Substitutions in an antibody Fv against a putative Bdellovibrio ferredoxin

A phenylalanine stands out among the many charged side chains on the helical face where this Fv is modelled. The target is a putative ferredoxin from Bdellovibrio, possibly just one domain of it. All structures and binding effects here come from computation, not experiment.

Target: MRTNPLQDSDTAKGINFCFTTYRVCLETLNHVQEQGMRFAQTELASLLQLCADTCDLHARMEMVEADFASQAAELCFQICARTTLECEKFPEDPIVLKCADICRKCAEHCRGMAGMTVRVKSSQMSAARF

Starting Fv: VH: QVQLQESGAEVMKPGASVKISCKATGYSISDFGIEWMKQRPGGGLEYIGEIDLAYDIIYYNEKFKGKATFTADTSSNTAYMQLSSLTSEDSAVYYCARELGNQTYWGQGTTLTVSS VL: DIELTQSPATLSVTPGDSVSLSCRASQSVYFVLHWYQQKSHEPPRLLIKYASILLSGIPSRFSGSGSGTDFTLSINSVETEDFGMYFCGQRHGGVQTFGGGTKLEIK

Structure prediction before any mutation:
């Protein structure tokens, strides 16, 4: 029996956070690039691009009930967490600070989605990420 | 610069309702939300939930659904939590809180005593 | 439901001692575990986020370690201002849960 992910309120919230994070990461990337040299020696631009791409992929996989959605959730969680930490290095920039907040929320929900499925259980994959 | 100021202590009878306020200064609650916590005597912390209008979130921990109701007034930059149908189990200190950047901000706590 | 179990419940020490506080999760929380300090009649304060990252203004004698299910908060050379309650906490699916706490008290 399949659960429609758009009818599951926890799954729908996770998908919404991922699309919001996708949008905010791209908007923040544009802001960072417009600031020129201020962010040039940081990982922020590359993490924002990676985070946007991964959130978009994960959300789309959940919407169509794709195989490996839980692995995408795990990746999305880890990338969002790293992006949060990099954004938090610039607490005086309100655009980057807002991005940190949504990435943190997305990471929290993506981790829940990674841990809720029986599709793939691999504690070794979790142990290998660092 | 960021501060959260809660309303004062309350003594209530069983069956009543109470509304606790949390006024934020230093940021707009339309941009960053407010979380609520409960701490009973003996020190245990429980997460009640959050209101975050920037992301259209009003979330309640299952333990507090029907007990707690969150509202916010952006013109006064104040969040509210109403607790209904009070019992002695609701006697606790209630905190509002917000993590912002590399800092956390907590209200001073609102002590609620429900006594017969 | 992720349960956090802290031990010991009480830790009695003399200033200058070094201590370690334990937090164990019922299932993996990866590195998403946070440590809070609470002194009497004050709200909690976040000390450490993501297991090991000290917040601004927290003394370097505090450190955190661990991942997965087992986490440790260490205080190198306890000072009198460090006595109080310590909680671990985590977030999962937007829900925050806390350990029962460890009381650090003067011997």
């Amino acid at each position: 029996m399949r659960t429609n992910p758009l009818q599951d309120s926890d799954t729908a919230k996770g998908i919404n956070f991922c699309f919001t994070t996708y949008r905010v990461c791209l908007e923040t990337l544009n802001h960072v690039q417009e600031q020129g040299m201020r962010f040039a020696q940081t990982e922020l631009a590359s993490l924002l691009q990676l985070c946007a791409d991964t959130c978009d992929l994960h959300a789309r996989m959940e919407m169509v009930e794709a195989d490996f959605a839980s692995q995408a959730a795990e990746l999305c969680f880890q990338i969002c967490a790293r992006t949060t930490l990099e954004c938090e290095k610039f607490p005086e920039d309100p655009i980057v600070l807002k991005c940190a907040d949504i990435c943190r929320k997305c990471a929290e929900h993506c981790r829940g989605m990674a841990g809720m499925t029986v599709r793939v259980k691999s504690s070794q994959m979790s142990a290998a990420r660092f | 610069q960021v501060q959260l100021q809660e309303s004062g202590a309350e003594v209530m009878k069983p069956g009543a309702s109470v509304k606790i306020s949390c006024k934020a200064t230093g940021y707009s609650i339309s941009d960053f939300g407010i979380e609520w916590m409960k701490q009973r005597p003996g020190g245990g912390l429980e997460y009640i939930g959050e209101i975050d209008l920037a992301y259209d979130i009003i979330y309640y921990n299952e333990k507090f659904k029907g007990k707690a109701t969150f509202t916010a007034d952006t013109s006064s930059n104040t969040a509210y939590m109403q607790l209904s149908s009070l019992t002695s189990e609701d006697s606790a200190v209630y905190y509002c809180a917000r993590e912002l950047g590399n800092q956390t901000y907590w209200g001073q706590g609102t002590t609620l005593t429900v006594s017969s | 439901d992720i349960e956090l179990t802290q031990s010991p419940a009480t830790l009695s020490v003399t200033p200058g001692d070094s201590v370690s506080l334990s937090c164990r999760a019922s299932q993996s929380v990866y590195f998403v575990l946070h440590w809070y300090q609470q002194k009497s009649h004050e709200p909690p304060r976040l000390l450490i986020k993501y297991a090991s990252i000290l917040l601004s203004g927290i003394p370097s004698r505090f450190s955190g370690s661990g991942s997965g299910t087992d986490f440790t908060l260490s205080i190198n050379s306890v000072e009198t201002e460090d006595f109080g309650m310590y909680f671990c906490g985590q977030r999962h699916g937007g829900v925050q849960t806390f350990g029962g706490g460890t009381k650090l008290e003067i011997k």

Numbering runs sequentially along each chain. Binder residues are marked VH or VL, and unmarked residues are the target's. Each step modifies the incumbent, the best design so far.

Step 1. VH Y55F and Y59W change CDR-H2, and VL Y30S changes CDR-L1. VH Tyr55 lies against Thr20, Ile102 and Lys105 and hydrogen-bonds to Asp101, while VH Tyr59 grazes Lys13. VL Tyr30 bonds to Glu74 and covers Phe77 and Arg111. The predicted outcome is a wash, so the incumbent stays. VH Phe55 gives up the bond but adds Phe17, VH Trp59 finds no lasting partner, and VL Ser30 keeps only Phe77. The lost contacts may matter little, or the effects may cancel.

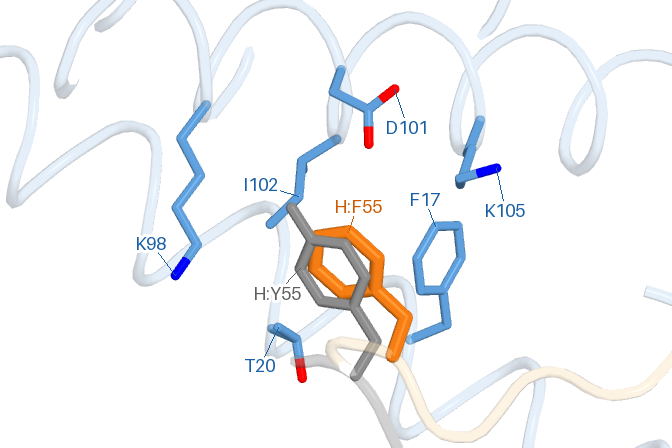
VH Y55F near Phe17, Asp101, Ile102 and Lys105, with the old side chain gray, the new one orange and target residues blue. Dashes in these pictures mark polar contacts in a single prediction; a bond that most other predictions lack is treated as absent in the text.

Step 2. VH G101I replaces a CDR-H3 glycine that skims Glu88 and Leu97. VL V29F, Y30F and F31P rewrite a stretch contacting Arg111, Glu74, Phe77 and Ala81. Carrying these, the Fv is predicted to bind far worse than the incumbent. VH Ile101 reaches Pro91 and Leu97, but the pose shifts, VL Pro31 loses the target, and CDR-L3 drops hydrogen bonds to Arg111. Proline may distort CDR-L1, though its effect is not isolated.

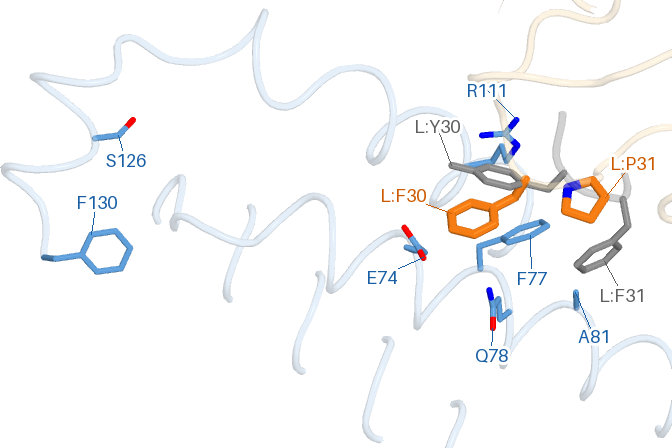
VL Y30F and F31P beside Glu74, Phe77, Ala81 and Arg111.

Step 3. VL Y30Q alone replaces the ring lying across Glu74, Phe77 and Arg111. The computed verdict is neutral for binding, and the tyrosine stays. The glutamine hydrogen-bonds to Glu74 and Gln78 and still touches Phe77, while VL Val32 picks up Arg111. An aromatic ring seems dispensable here.

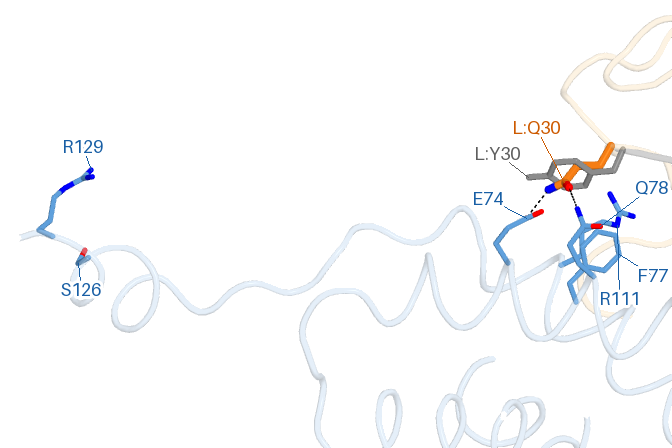
VL Y30Q among Glu74, Phe77, Gln78 and Arg111.

Step 4. VH D31L and F32Y alter CDR-H1, where VH Asp31 bonds to Lys98 through its backbone and VH Phe32 rests on Leu97, Lys98 and Asp101. VL Y30S again removes the ring by Phe77, and VL L54S changes a noncontacting CDR-L2 residue. With these in place, the Fv appears in the model to outbind the incumbent, and it takes over. VH Leu31 keeps the backbone bond, VH Tyr32 retains Lys98 and Asp101, and VL Ser30 touches Phe77. VH Tyr55 gains a hydrogen bond to Lys98. A better fit around that lysine is plausible, but the credit cannot be divided.

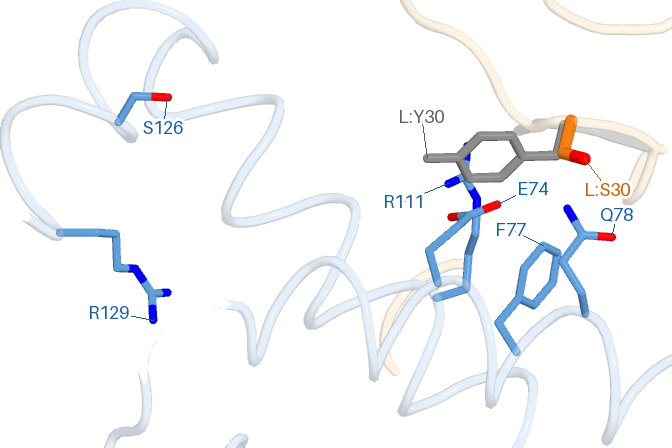
VL Y30S beside Glu74, Phe77 and Arg111.

Step 5. VH Y32M replaces the ring against Lys98 and Asp101. The predicted outcome is a large loss. Methionine touches Leu97 and Lys98 but leaves Asp101. VH Leu31 loses its bond to Lys98, and VH Tyr55 comes away from Phe17 and Lys105. The rigid ring probably braces its neighbours in a way a flexible chain cannot.

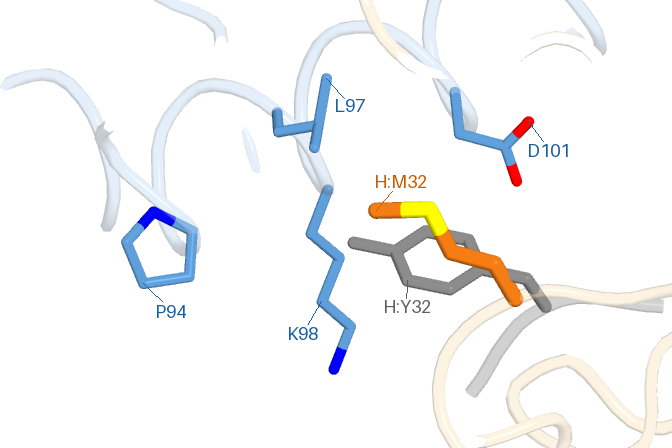
VH Y32M beside Leu97, Lys98 and Asp101.

Step 6. VH L31N and D52S change residues bonded to Lys98 and salt-bridged to Lys105, respectively. VL Y50F alters the CDR-L2 ring on Leu85, and VL R91N replaces the CDR-L3 arginine paired with Glu108. This Fv is expected to bind worse than the incumbent. The pose moves, VH Ser52 and VL Phe50 lose contact, and VL Asn91 turns to Arg111. VH Glu35 picks up Lys105, but that may not repay the lost charge pairs and the broken bond from VH Tyr55 to Lys98.

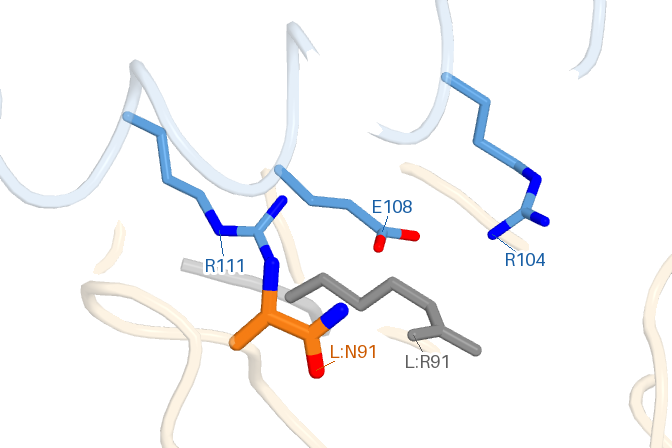
VL R91N near Arg104, Glu108 and Arg111.

Step 7. VH L53I changes a noncontacting residue, and VL V29L one that brushes Arg111. VL Y50N replaces the ring on Leu85, and VL R91E reverses the charge facing Glu108. The modelled verdict is strongly destabilizing for binding. VL Glu91 pairs with Arg104 and VL Asn50 bonds to Glu88, but the Fv shifts and VH Tyr55 loses its Lys98 bond and Lys105 contact. The new light-chain pairings may come at the heavy chain's expense.

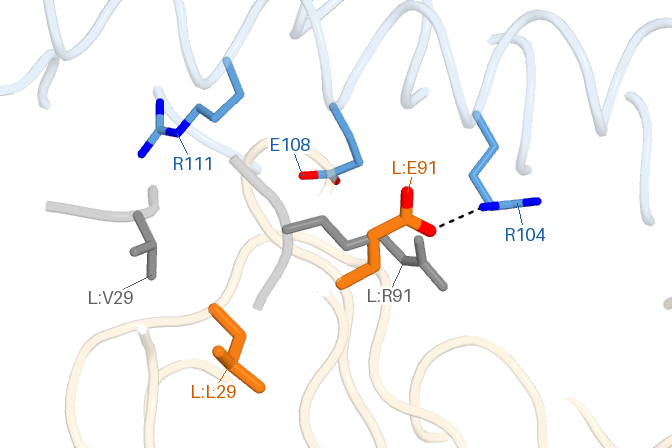
VL R91E and V29L with Arg104, Glu108 and Arg111.

Step 8. VH Y55F removes the hydroxyl bonded to Lys98, and VH E99D shortens a CDR-H3 acid near Glu88. VL V32P and I53V change residues on Phe77 and Leu85. With these in place, the Fv is predicted to underperform the incumbent. VH Asp99 gains a salt bridge to Arg104, but VH Phe55 leaves Lys98, both new VL residues lose contact, and VH Leu100 slips off Leu97. These losses seem to outweigh the new pairing.

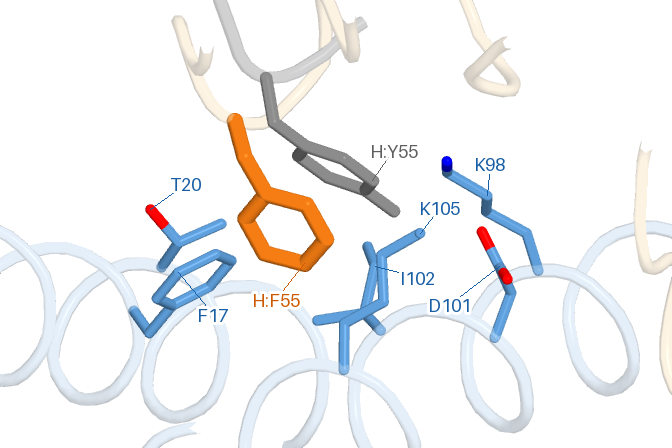
VH Y55F among Phe17, Lys98, Ile102 and Lys105.

Step 9. VL G94K replaces a CDR-L3 glycine that just reaches Glu108 and His109. The computed outcome is a gain, making this the incumbent. The lysine has no persistent target contact, so the interface offers no direct explanation.

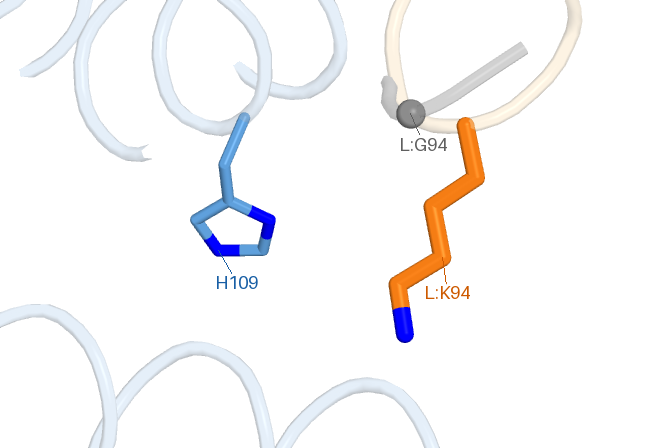
VL G94K near His109.

Step 10. VH Y55F now comes alone, at the tyrosine that bonds to Lys98 and lies against Phe17, Ile102 and Lys105. Carrying it, the Fv binds worse than the incumbent in the prediction. Phenylalanine keeps the other contacts but loses Lys98, which points to the hydroxyl. In step 1 the same substitution showed no net cost, but it had companions and the Lys98 bond had not yet formed.

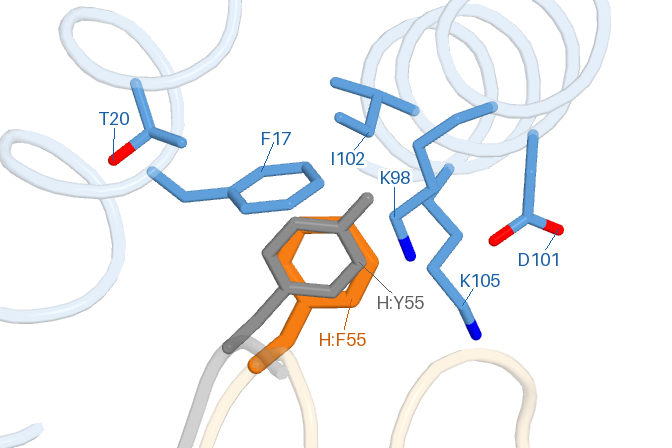
VH Y55F beside Phe17, Lys98, Ile102 and Lys105.

Step 11. VH R98D reverses the CDR-H3 charge paired with Asp101. VL F31R and Y50W replace rings on Phe77, Gln78, Ala81 and Leu85, and VL G93D changes a glycine skirting Glu108 and Gly112. The predicted verdict is destabilizing. In a shifted pose, VL Trp50 spreads to Thr84, Arg104 and Glu108, while VL Arg31 leaves for Phe130. VH Asp98 loses contact, VH Glu50 releases Lys105, and the bond from VH Tyr55 to Lys98 breaks. Broader packing apparently cannot replace those polar anchors.

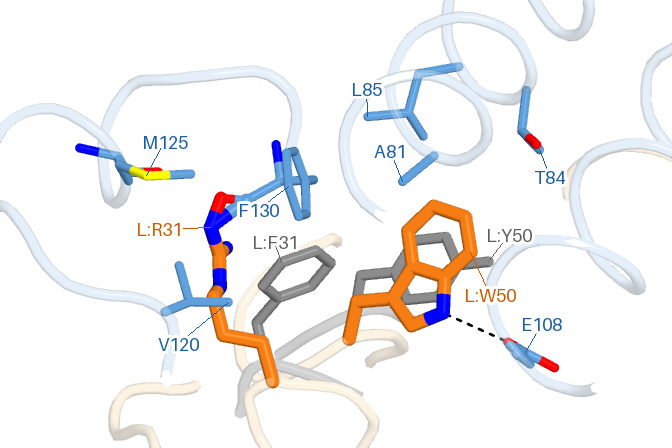
VL Y50W and F31R with Ala81, Leu85, Glu108 and Phe130.

Step 12. VH G101N and VL G93R add side chains to glycines grazing Glu88 and Leu97, and Glu108 and Gly112, respectively. VL V29E and S30E replace residues beside Arg111. So modified, the Fv appears in the model to fall far short of the incumbent. VH Asn101 meets Leu97, but neither glutamate pairs with Arg111, and VL Arg93 only skims Gly112. Unpartnered charges may be costly, as may the loss of glycine flexibility.

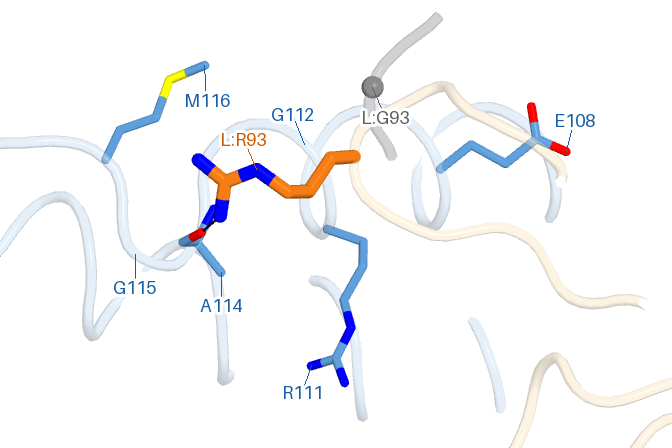
VL G93R near Glu108, Arg111 and Gly112.

Step 13. VH Y59W changes a residue now clear of the target. VL V32S and I53V replace side chains on Phe77 and Arg111, and on Leu85, respectively. The predicted outcome is a gain, and all are carried forward. VH Trp59 stays clear, and both VL replacements keep their partners. VL Ser30 now bonds to Glu74 and, like VL Tyr50, reaches Phe77. Smaller side chains may let VL settle closer, though no substitution is isolated.

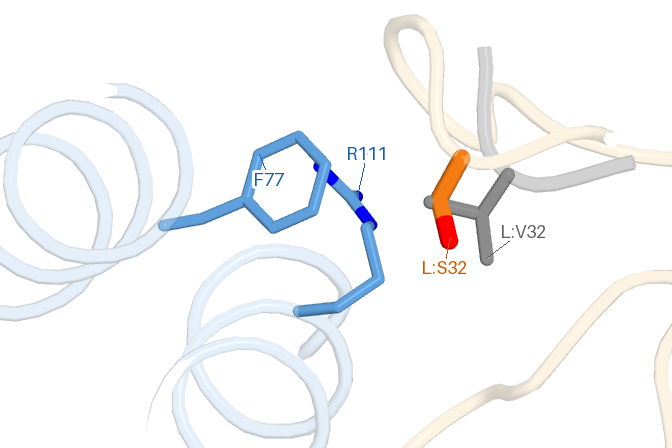
VL V32S beside Phe77 and Arg111.

Step 14. VH L100F enlarges the residue on Leu97. VL S28R and V29I change residues at the fringe of Arg111, and VL F31W enlarges the ring on Phe77, Gln78 and Ala81. This Fv is expected to bind far worse than the incumbent. VL Trp31 extends to Thr84, Arg104 and Ala107, but the pose shifts, VL Ser30 loses Glu74, and VL Ser32 leaves Phe77 and Arg111. Added bulk may pry CDR-L1 out of place.

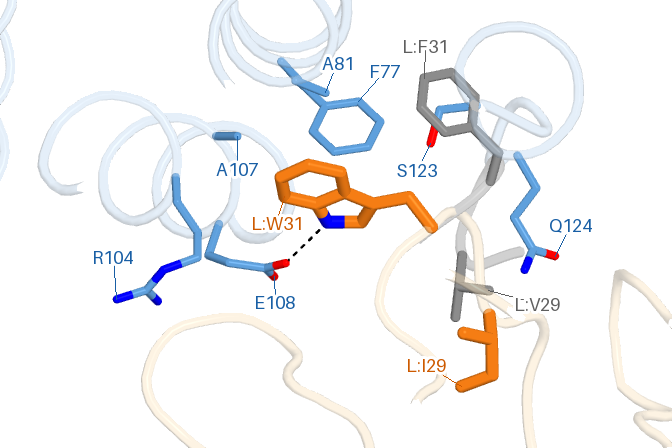
VL F31W and V29I with Phe77, Ala81, Arg104 and Gln124.

The best design is the incumbent from step 13, confidently modelled and predicted to bind far better than the start. It carries VH D31L, F32Y and Y59W, and VL Y30S, V32S, I53V, L54S and G94K.

Final Fv: VH: QVQLQESGAEVMKPGASVKISCKATGYSISLYGIEWMKQRPGGGLEYIGEIDLAYDIIWYNEKFKGKATFTADTSSNTAYMQLSSLTSEDSAVYYCARELGNQTYWGQGTTLTVSS VL: DIELTQSPATLSVTPGDSVSLSCRASQSVSFSLHWYQQKSHEPPRLLIKYASVSLSGIPSRFSGSGSGTDFTLSINSVETEDFGMYFCGQRHGKVQTFGGGTKLEIK

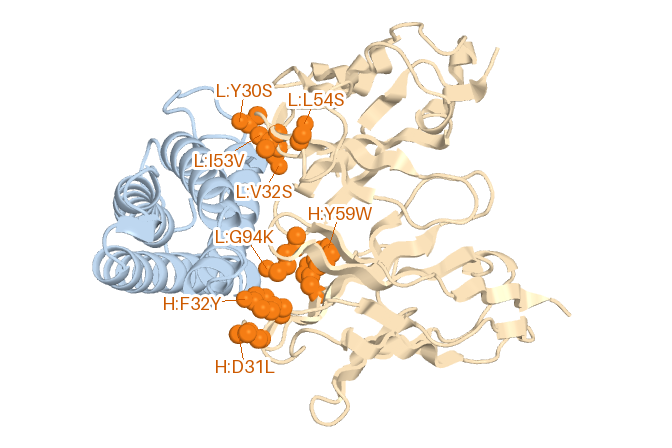
The final complex, with the target pale blue, the binder pale orange and side chains differing from the start as orange spheres.

For this target, the predictions favor aromatic side chains around Lys98 and Asp101: a ring at VH 32 and a hydrogen-bonding tyrosine at VH 55. These are the best-supported preferences, since each was tested alone. They also favor keeping the charge pairs of VH Glu50 and Asp52 with Lys105, VH Arg98 with Asp101, VL Lys49 with Glu88, and VL Arg91 with Glu108.

The patch of Phe77, Ala81 and Leu85 appears to suit VL Phe31 and Tyr50, flanked by small residues: serines at VL 30 and 32 and valine at VL 53. Lysine at VL 94 is favored for reasons unclear. On the evidence of grouped substitutions, the predictions argue against reversing paired charges, putting proline, extra charge or extra bulk into CDR-L1, and replacing the glycines at VH 101 and VL 93. New contacts deserve caution when they displace the pose, since every design that shifted it was predicted to bind worse.